# Changing a minibinder against carbonic anhydrase

The target is carbonic anhydrase from Cyanobacteriota: MGSRTALASRPWSKHLADPQIDPTAYVHSFANVVGDVRIQPGVSVAPGSSIRADEGTPFWIGGNVLIQHGVVIHGLETGRVLGDDDQEYSVWIGPGTCVAHLALVHGPVYLGANCFIGFRSTVLNARVGDGAVVMMHSLVQDVEIPPTNWCPPVP

The starting minibinder is: GLSEEQRENLRMQIAQLRADEEALEELYEERFGGHHHHFSDEERQLAQAILNEIAILRRFQARFEAMLQ

Here is the predicted structure of the unmutated complex.
């Protein structure tokens, strides 16, 4: 666990970085984005969602990610995952992934490309490989889910 | 294969994705479907975001329906 000064971690503190939001992303006016959150092209963030890099930081939100209503993305002060760029993140979300209604993603978390995090699921301290589906109302904690889980048989 | 519990879970997710898509289609028609032809840059960005979201929702619906085959 890293050392912090007494002034760190306050969400309204001037110590928090501003988010970096691509001009093509759409962040609804009733969504909350705080701290070093790097939002890539084509991302949509629905109303009522809160993306807060005010403790664990930074967050990467990959291209064409859909963050549905009431989603919370937060992260522990300690613990990091490697992103696809070999840099450390509290939360990394790969391109094309959907984080469905009321889900909680709490870093350290890596979500690969084209994943689906089912509504009202909780993902924390986990690595979810490309294409994986977390079904609704699931707890995914302290695990690594390999890529391309739940591929259906072709008839 | 998927258990029956997993199949029911997935059916409920498909139903929610369909409802989300229908709401966005209705919103798109309400905001952009009339005789009004002078959309601001902000309005065009919203229209594109809605269409992009609909496409994403359809992709996951199709994928989940295939998983239930």
């Amino acid at each position: 666990m890293g050392s912090r000064t007494a002034l760190a971690s306050r969400p309204w503190s001037k110590h928090l970085a501003d988010p970096q939001i691509d001009p093509t992303a759409y962040v609804h006016s009733f969504a909350n984005v705080v701290g070093d959150v790097r939002i890539q092209p084509g991302v949509s963030v629905a109303p009522g969602s809160s993306i807060r890099a005010d403790e664990g930081t930074p967050f990467w939100i990959g291209g064409n990610v859909l963050i549905q209503h009431g989603v919370v993305i937060h992260g522990l002060e300690t613990g990091r995952v490697l992103g696809d760029d070999d840099q450390e993140y509290s939360v990394w979300i790969g391109p094309g992934t959907c984080v469905a209604h009321l889900a909680l993603v709490h870093g350290p978390v890596y979500l690969g490309a084209n994943c689906f995090i089912g509504f009202r699921s909780t993902v924390l301290n986990a690595r979810v490989g490309d294409g994986a589906v977390v079904m609704m109302h699931s707890l995914v904690q302290d695990v690594e889910i390999p890529p391309t889980n739940w591929c259906p048989p072709v008839p | 294969g998927l258990s029956e519990e997993q199949r029911e879970n997935l059916r409920m997710q498909i139903a929610q994705l369909r409802a989300d898509e229908e709401a966005l289609e209705e919103l798109y028609e309400e905001r952009f479907g009339g005789h009004h032809h002078h959309f601001s840059d902000e309005e065009r960005q919203l229209a594109q975001a809605i269409l992009n979201e609909i496409a994403i929702l359809r992709r996951f619906q199709a994928r989940f329906e295939a998983m239930l085959q």

All structures and outcomes here are computed by a prediction model rather than measured, and real binding may differ.

Design 1. Q6V/N9T/Q16Y, all in the binder's first helix, makes binding less likely by the model. V6 keeps Q6's contact with target W150 but loses M135, and Y16 leaves target H101 for M136. T9 adds a contact with target P153 but lacks N9's hydrogen bond to the M136 backbone. Any of these shifts could be responsible, and the starting design stays.

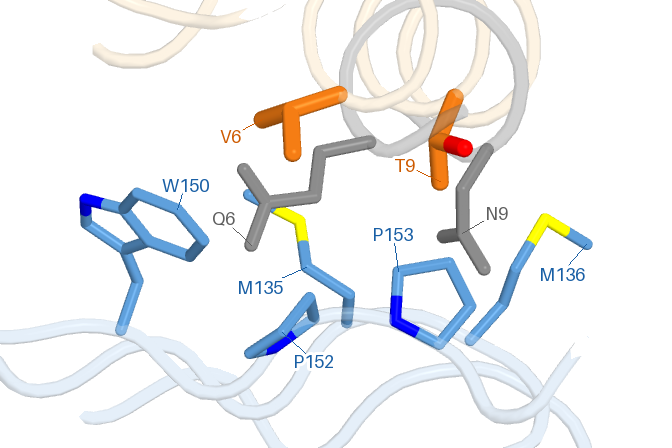
Binder changes N9T and Q6V beside target M135, M136, W150 and P153, with old side chains gray, new ones orange and target residues blue. Here and below, any dashes link polar atoms that lie close in one sampled model; a bond that most other predictions lack is treated as absent in the text.

Design 2. With L46E, in the second helix, the model finds the binder about as likely to bind as before. Leucine and glutamate both rest against target Y26, perhaps because glutamate's methylene groups can stand in for leucine beside the ring. The change is not kept.

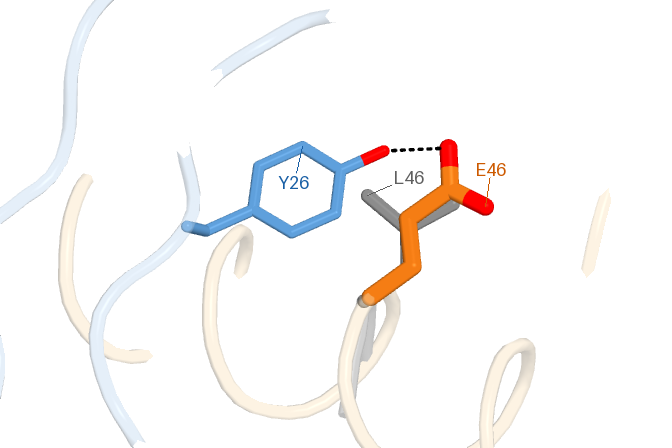
Binder change L46E next to target Y26.

Design 3. M12I, in the first helix, leaves the predicted likelihood of binding essentially unchanged. Isoleucine touches target M136 as methionine does, and binder Q13 picks up target F119. Either hydrophobic side chain seems adequate here, and the starting design remains the best so far.

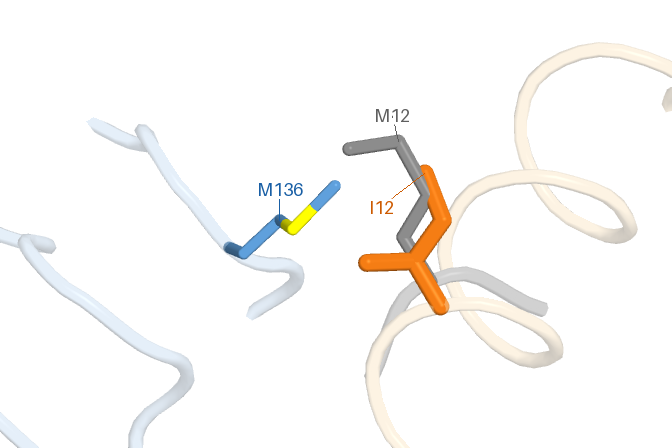
Binder change M12I next to target M136.

Design 4. N52R, in the second helix, is more likely to bind, by the model. Asparagine hydrogen-bonds to the backbone of target G42. Arginine keeps that bond, lies against G42 and also bonds to the backbone of T24 in another target loop. Its length and its hydrogen-donating guanidinium group probably suit it to bridging these loops. Nearby, binder Q45 now meets target Y26, and binder E53 bonds to target H28. This becomes the best design so far, and R52 is carried forward.

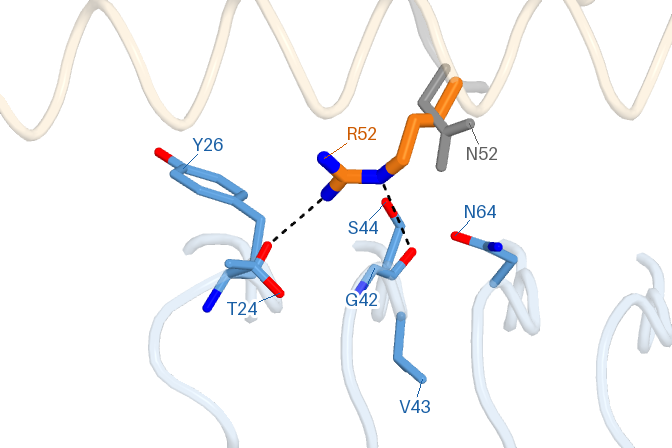
Binder change N52R among target T24, Y26, G42 and S44.

Design 5. Adding E53Q to the second helix makes the binder neither more nor less likely to bind in the model. Glutamine stays against target S44 and L66 but gives up glutamate's hydrogen bonds to H28 and S44, while binder Q13 gains target M136. The charge and those bonds appear dispensable, perhaps because polar groups must shed water to pair up, which can cancel the benefit. E53 stays.

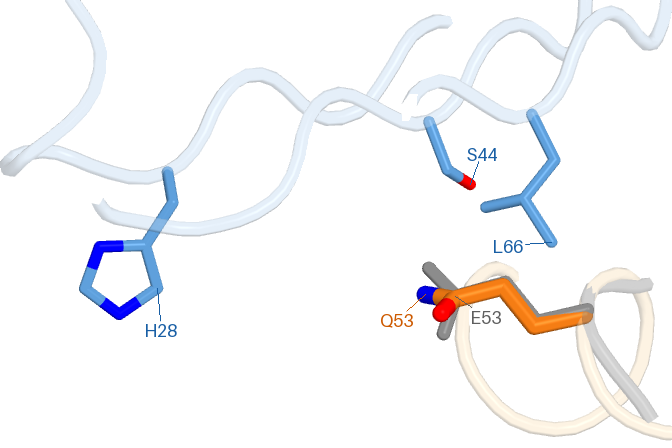
Binder change E53Q with target H28, S44 and L66.

Design 6. Q6D, in the first helix, comes out level with the best design so far in its modelled chance of binding. Aspartate holds the contact with target M135 and adds a hydrogen bond to W150, whose indole NH is a natural partner for a carboxylate. That bond alone brings no evident gain, and the change is dropped.

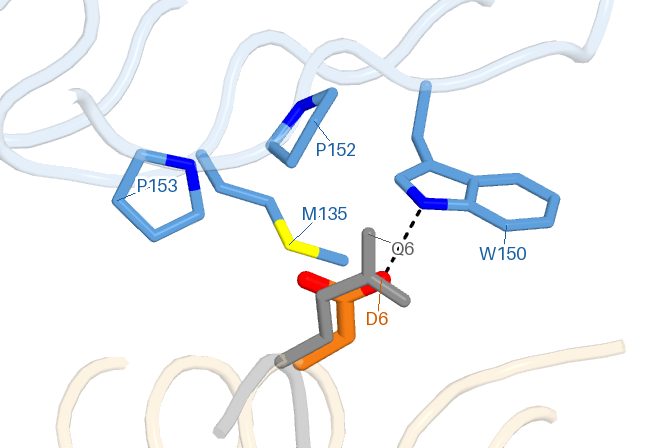
Binder change Q6D near target M135 and W150.

Design 7. The model rates D20N/A49I/F64M, spread over both helices, far less likely to bind. Binder D20 lies against target H101 and hydrogen-bonds to it and to Q68, whereas N20 keeps only the H101 bond. M64 retains F64's contact with target F116 but loses V133, and I49 meets target Y26 as alanine does. Binder R52 also loses its bond to target T24. The thinner contacts at 20 and 64 are plausible causes, though neither is tested alone. None of the changes is kept.

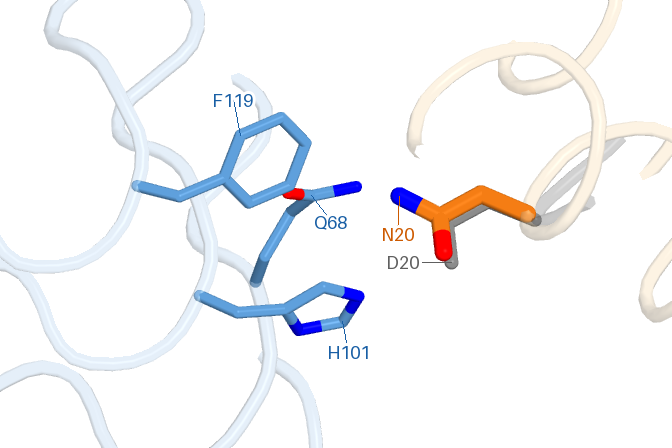
Binder change D20N facing target Q68, H101 and F119.

Design 8. L17V/L46E/R52E makes binding far less likely, according to the model. V17, in the first helix, still reaches target F116, and E46 still reaches target Y26. E52 only grazes target G42, without arginine's backbone bonds, and binder E53 comes away from target H28 and S44. Since L46E is neutral alone, suspicion falls on R52E: a carboxylate cannot donate hydrogen bonds to backbone carbonyls. The smaller V17 may also contribute, and the design is set aside.

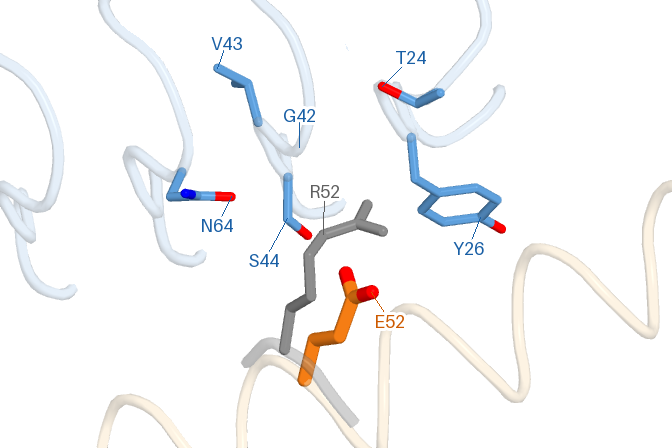
Binder change R52E among target T24, G42 and S44.

Design 9. R52I on its own is less likely to bind, by the model. Isoleucine has no side-chain donor, so the bonds to target T24 and G42 vanish, leaving faint contact with G42 and N64. Binder Q45 finds new bonds to the backbone of target P23 and A25, but these apparently do not compensate. Arginine stays.

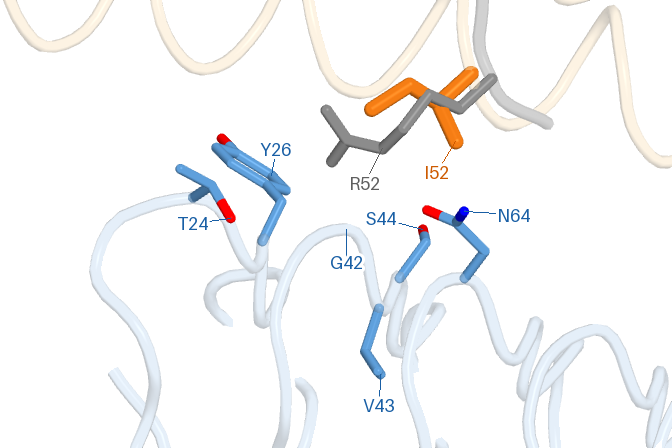
Binder change R52I beside target T24, G42 and N64.

Design 10. For Q6E/L46E/E53Q, the predicted chance of binding hardly moves. E6 keeps Q6's contact with target M135 and both touches and hydrogen-bonds to W150. E46 remains on target Y26, and Q53 again forfeits the bonds to target H28 and S44. The result agrees with the neutral single changes at these positions, and the set is not carried forward.

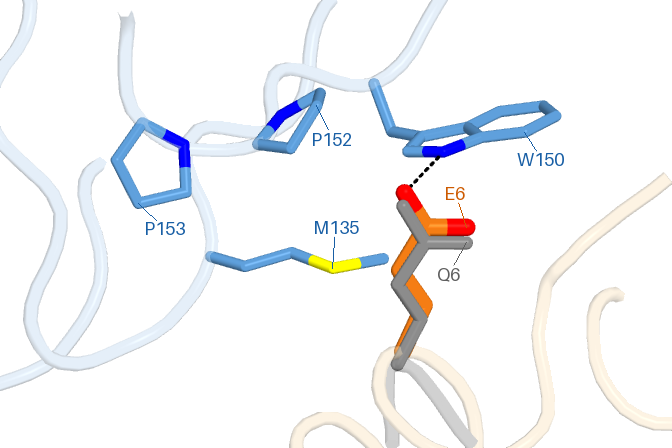
Binder change Q6E near target M135, W150 and P152.

Design 11. Q45M/R52Q/I56K, all in the second helix, lowers the modelled likelihood of binding. M45 leaves target Y26 and just brushes P23, while Q52 has no lasting contact with the target. K56 bonds to the target's G42 backbone and touches N64, but abandons isoleucine's hydrophobic contact with L66. Supplying a donor from another position does not seem to make up for these losses, so the changes are discarded.

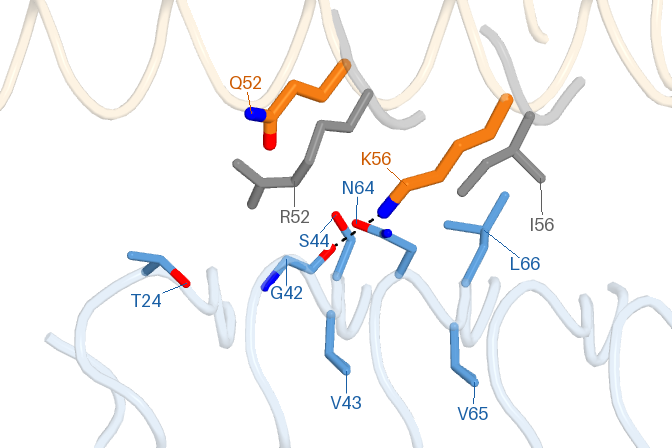
Binder changes I56K and R52Q with target T24, G42, N64 and L66.

Design 12. With E5M/F60Y/F64E, the binder is far less likely to bind by the model, which cannot place it reliably on the target. Only the old contacts can therefore guide an explanation. E5, in the first helix, scarcely reaches target P153. In the second helix, F60 sits against target C98, C115 and F116, and F64 against F116 and V133. Bringing a hydroxyl and a charge into this largely nonpolar patch is the likelier problem. The best design so far stands.

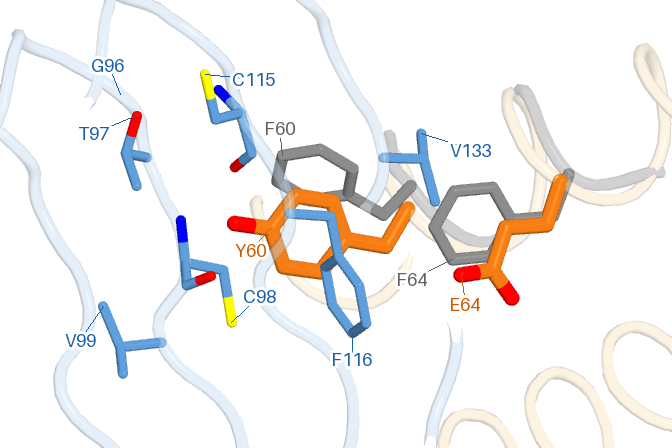
Binder changes F60Y and F64E, laid onto the earlier design's pose, near target C98, C115, F116 and V133.

Design 13. R52V alone leaves the binder far less likely to bind in the model. Like isoleucine, valine merely skims target G42 and N64 and cannot make arginine's backbone bonds. Binder Q45 also loses target Y26, and binder L2 loses target W150. The new Q45 bonds seen with isoleucine do not appear, although the contacts do not fully explain the larger drop. R52 is retained.

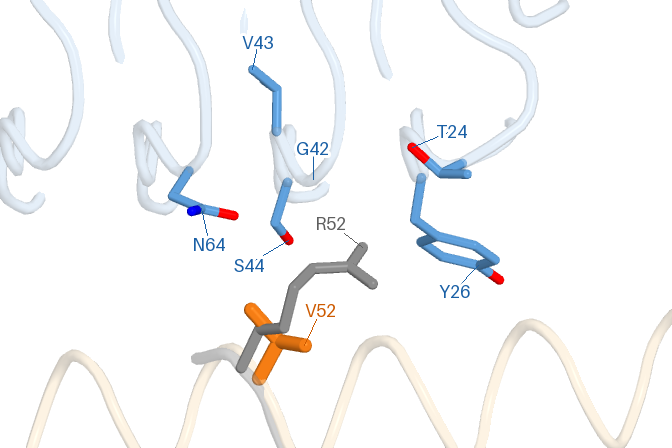
Binder change R52V beside target T24, Y26, G42 and N64.

Design 14. By the model, L10S/L57T/R63Q is less likely to bind. In the first helix, S10 makes only glancing contact where leucine rests on target M135. In the second, T57 similarly loosens from target L66, and Q63 lacks arginine's bonds to the backbone of target N114 and G131. Each replacement is smaller and seems to fall short of its partners, but their separate costs are unknown. None is adopted.

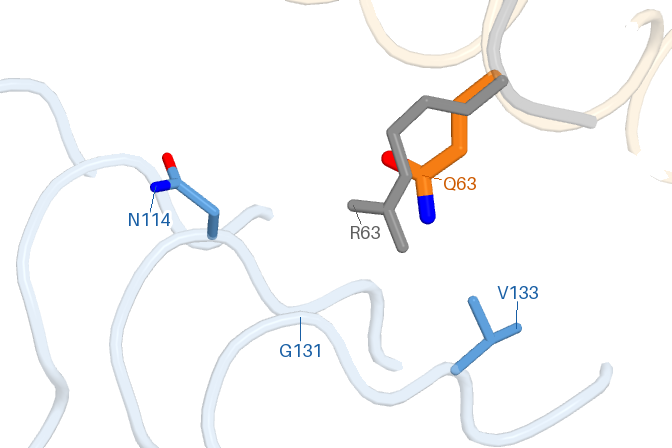
Binder change R63Q with target N114, G131 and V133.

Design 15. Q6E/Q13M/Q45L raises the modelled likelihood of binding. In the first helix, Q13 touches target F116 and bonds to the F119 backbone; M13 trades that bond for a seat among F116, F119, M135 and M136. A flexible nonpolar chain plausibly suits this hydrophobic cluster, and binder Q16 and L17 now meet F119 too. L45 keeps target Y26 and adds T24, while E6 keeps target M135 and adds P152 and a bond to W150. Q6E brings no gain as part of design 10, which points toward M13 or L45 without isolating either. All three changes join R52 in the new best design so far.

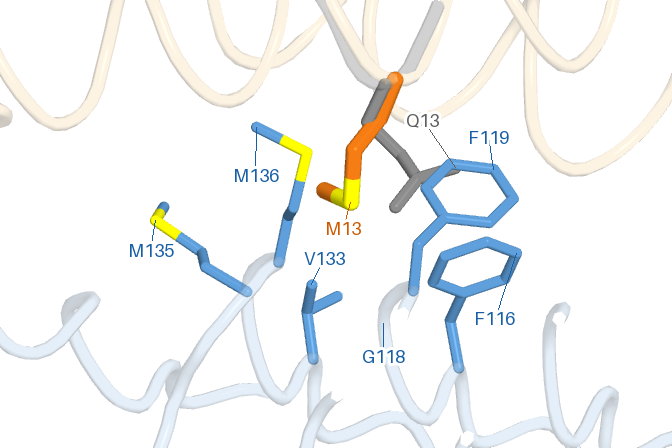
Binder change Q13M among target F116, F119, M135 and M136.

Design 16. L10M/F60I/F64Y is far less likely to bind, by the model, and yields no trustworthy arrangement of the complex. Before the changes, binder L10 touches target M135, while binder F60 and F64 together cover target C98, N114, C115, F116 and V133. As in design 12, replacing both phenylalanines accompanies a large drop, suggesting that their shape matters along with their nonpolar character. A role for L10M cannot be excluded, and the changes are dropped.

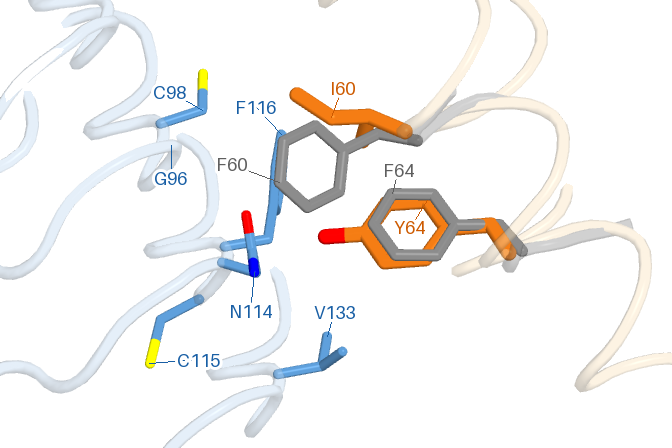
Binder changes F60I and F64Y, laid onto the earlier design's pose, near target C98, F116 and V133.

Design 17. After L2I/N9D/L17I, the model finds binding about equally likely. I2, in the binder's opening loop, lets go of target W150. D9 still touches target M136 but loses the bond to its backbone and the contacts with M135 and P153. I17 keeps target F116 but not F119. These contacts may be minor, or may be offset as binder I56 gains target N64 and binder R63 gains target W150. The changes are not kept.

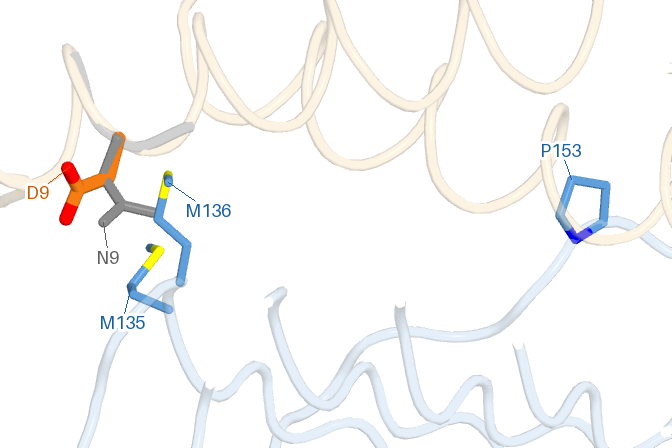
Binder change N9D with target M135, M136 and P153.

Design 18. E65R makes no appreciable difference to how likely the model considers binding. Neither side chain at this second-helix position contacts the target consistently, which probably explains why even a charge reversal is tolerated. E65 stays.

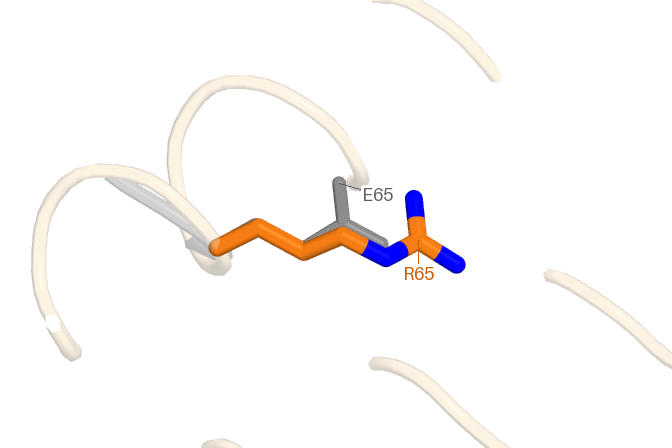
Binder change E65R, with no target residue close enough to be drawn.

Design 19. D20R/I56P/L57F gives a binder that the model judges far less likely to bind. R20 loses aspartate's bonds to target Q68 and H101 and only brushes H69, while binder L17 loses target F119. P56 and F57 both still touch target L66, but proline lacks a backbone NH and tends to disrupt a helix. The lost bonds and a strained second helix are both reasonable explanations, and the design is set aside.

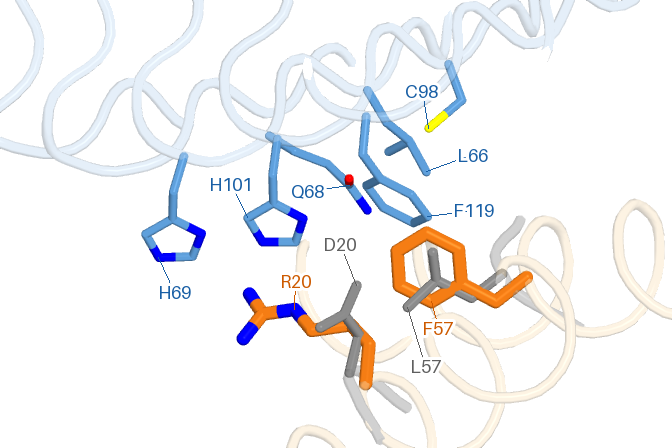
Binder changes D20R and L57F near target L66, Q68, H69 and H101.

The best design overall is design 15, which carries Q6E/Q13M/Q45L/N52R. By the model it is far more likely to bind than the start, and its interface is predicted with confidence.

Its sequence is: GLSEEERENLRMMIAQLRADEEALEELYEERFGGHHHHFSDEERLLAQAILREIAILRRFQARFEAMLQ

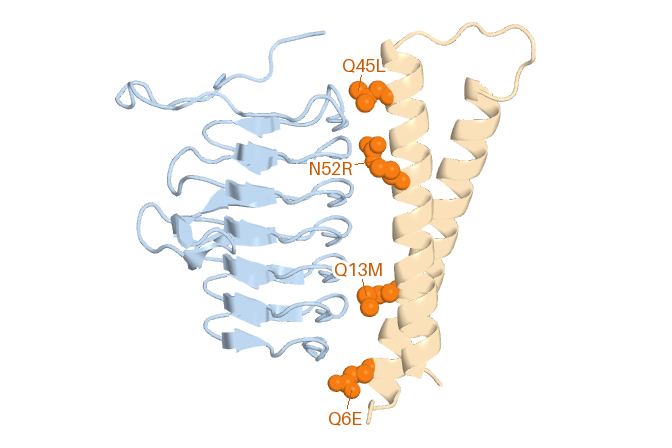
The whole final complex, with the target pale blue, the binder pale orange and the side chains of Q6E/Q13M/Q45L/N52R as orange spheres.

Against this target, the predictions favor nonpolar side chains over the patch formed by target F116, F119, V133, M135 and M136. The binder supplies L10, M13 and L17 from its first helix and F60 and F64 from its second. Binder I56 and L57 extend the cover to target L66, and binder L45 to target Y26. Support for these choices comes from grouped changes, so their individual weights are uncertain.

The predictions also favor polar side chains that fit the target's loops. The clearest case is arginine at binder position 52, a long donor bridging the backbones of target T24 and G42. Less directly, they support binder R63 against the backbones of target N114 and G131, and the short, acidic binder D20 beside target Q68 and H101.

Binder positions 6, 12, 46, 53 and 65 tolerate the single changes tried. The model disfavors branched nonpolar residues at 52, as well as combinations that replace both phenylalanines, remove D20 or R52, put small polar residues at 10 and 57, or introduce proline into the second helix.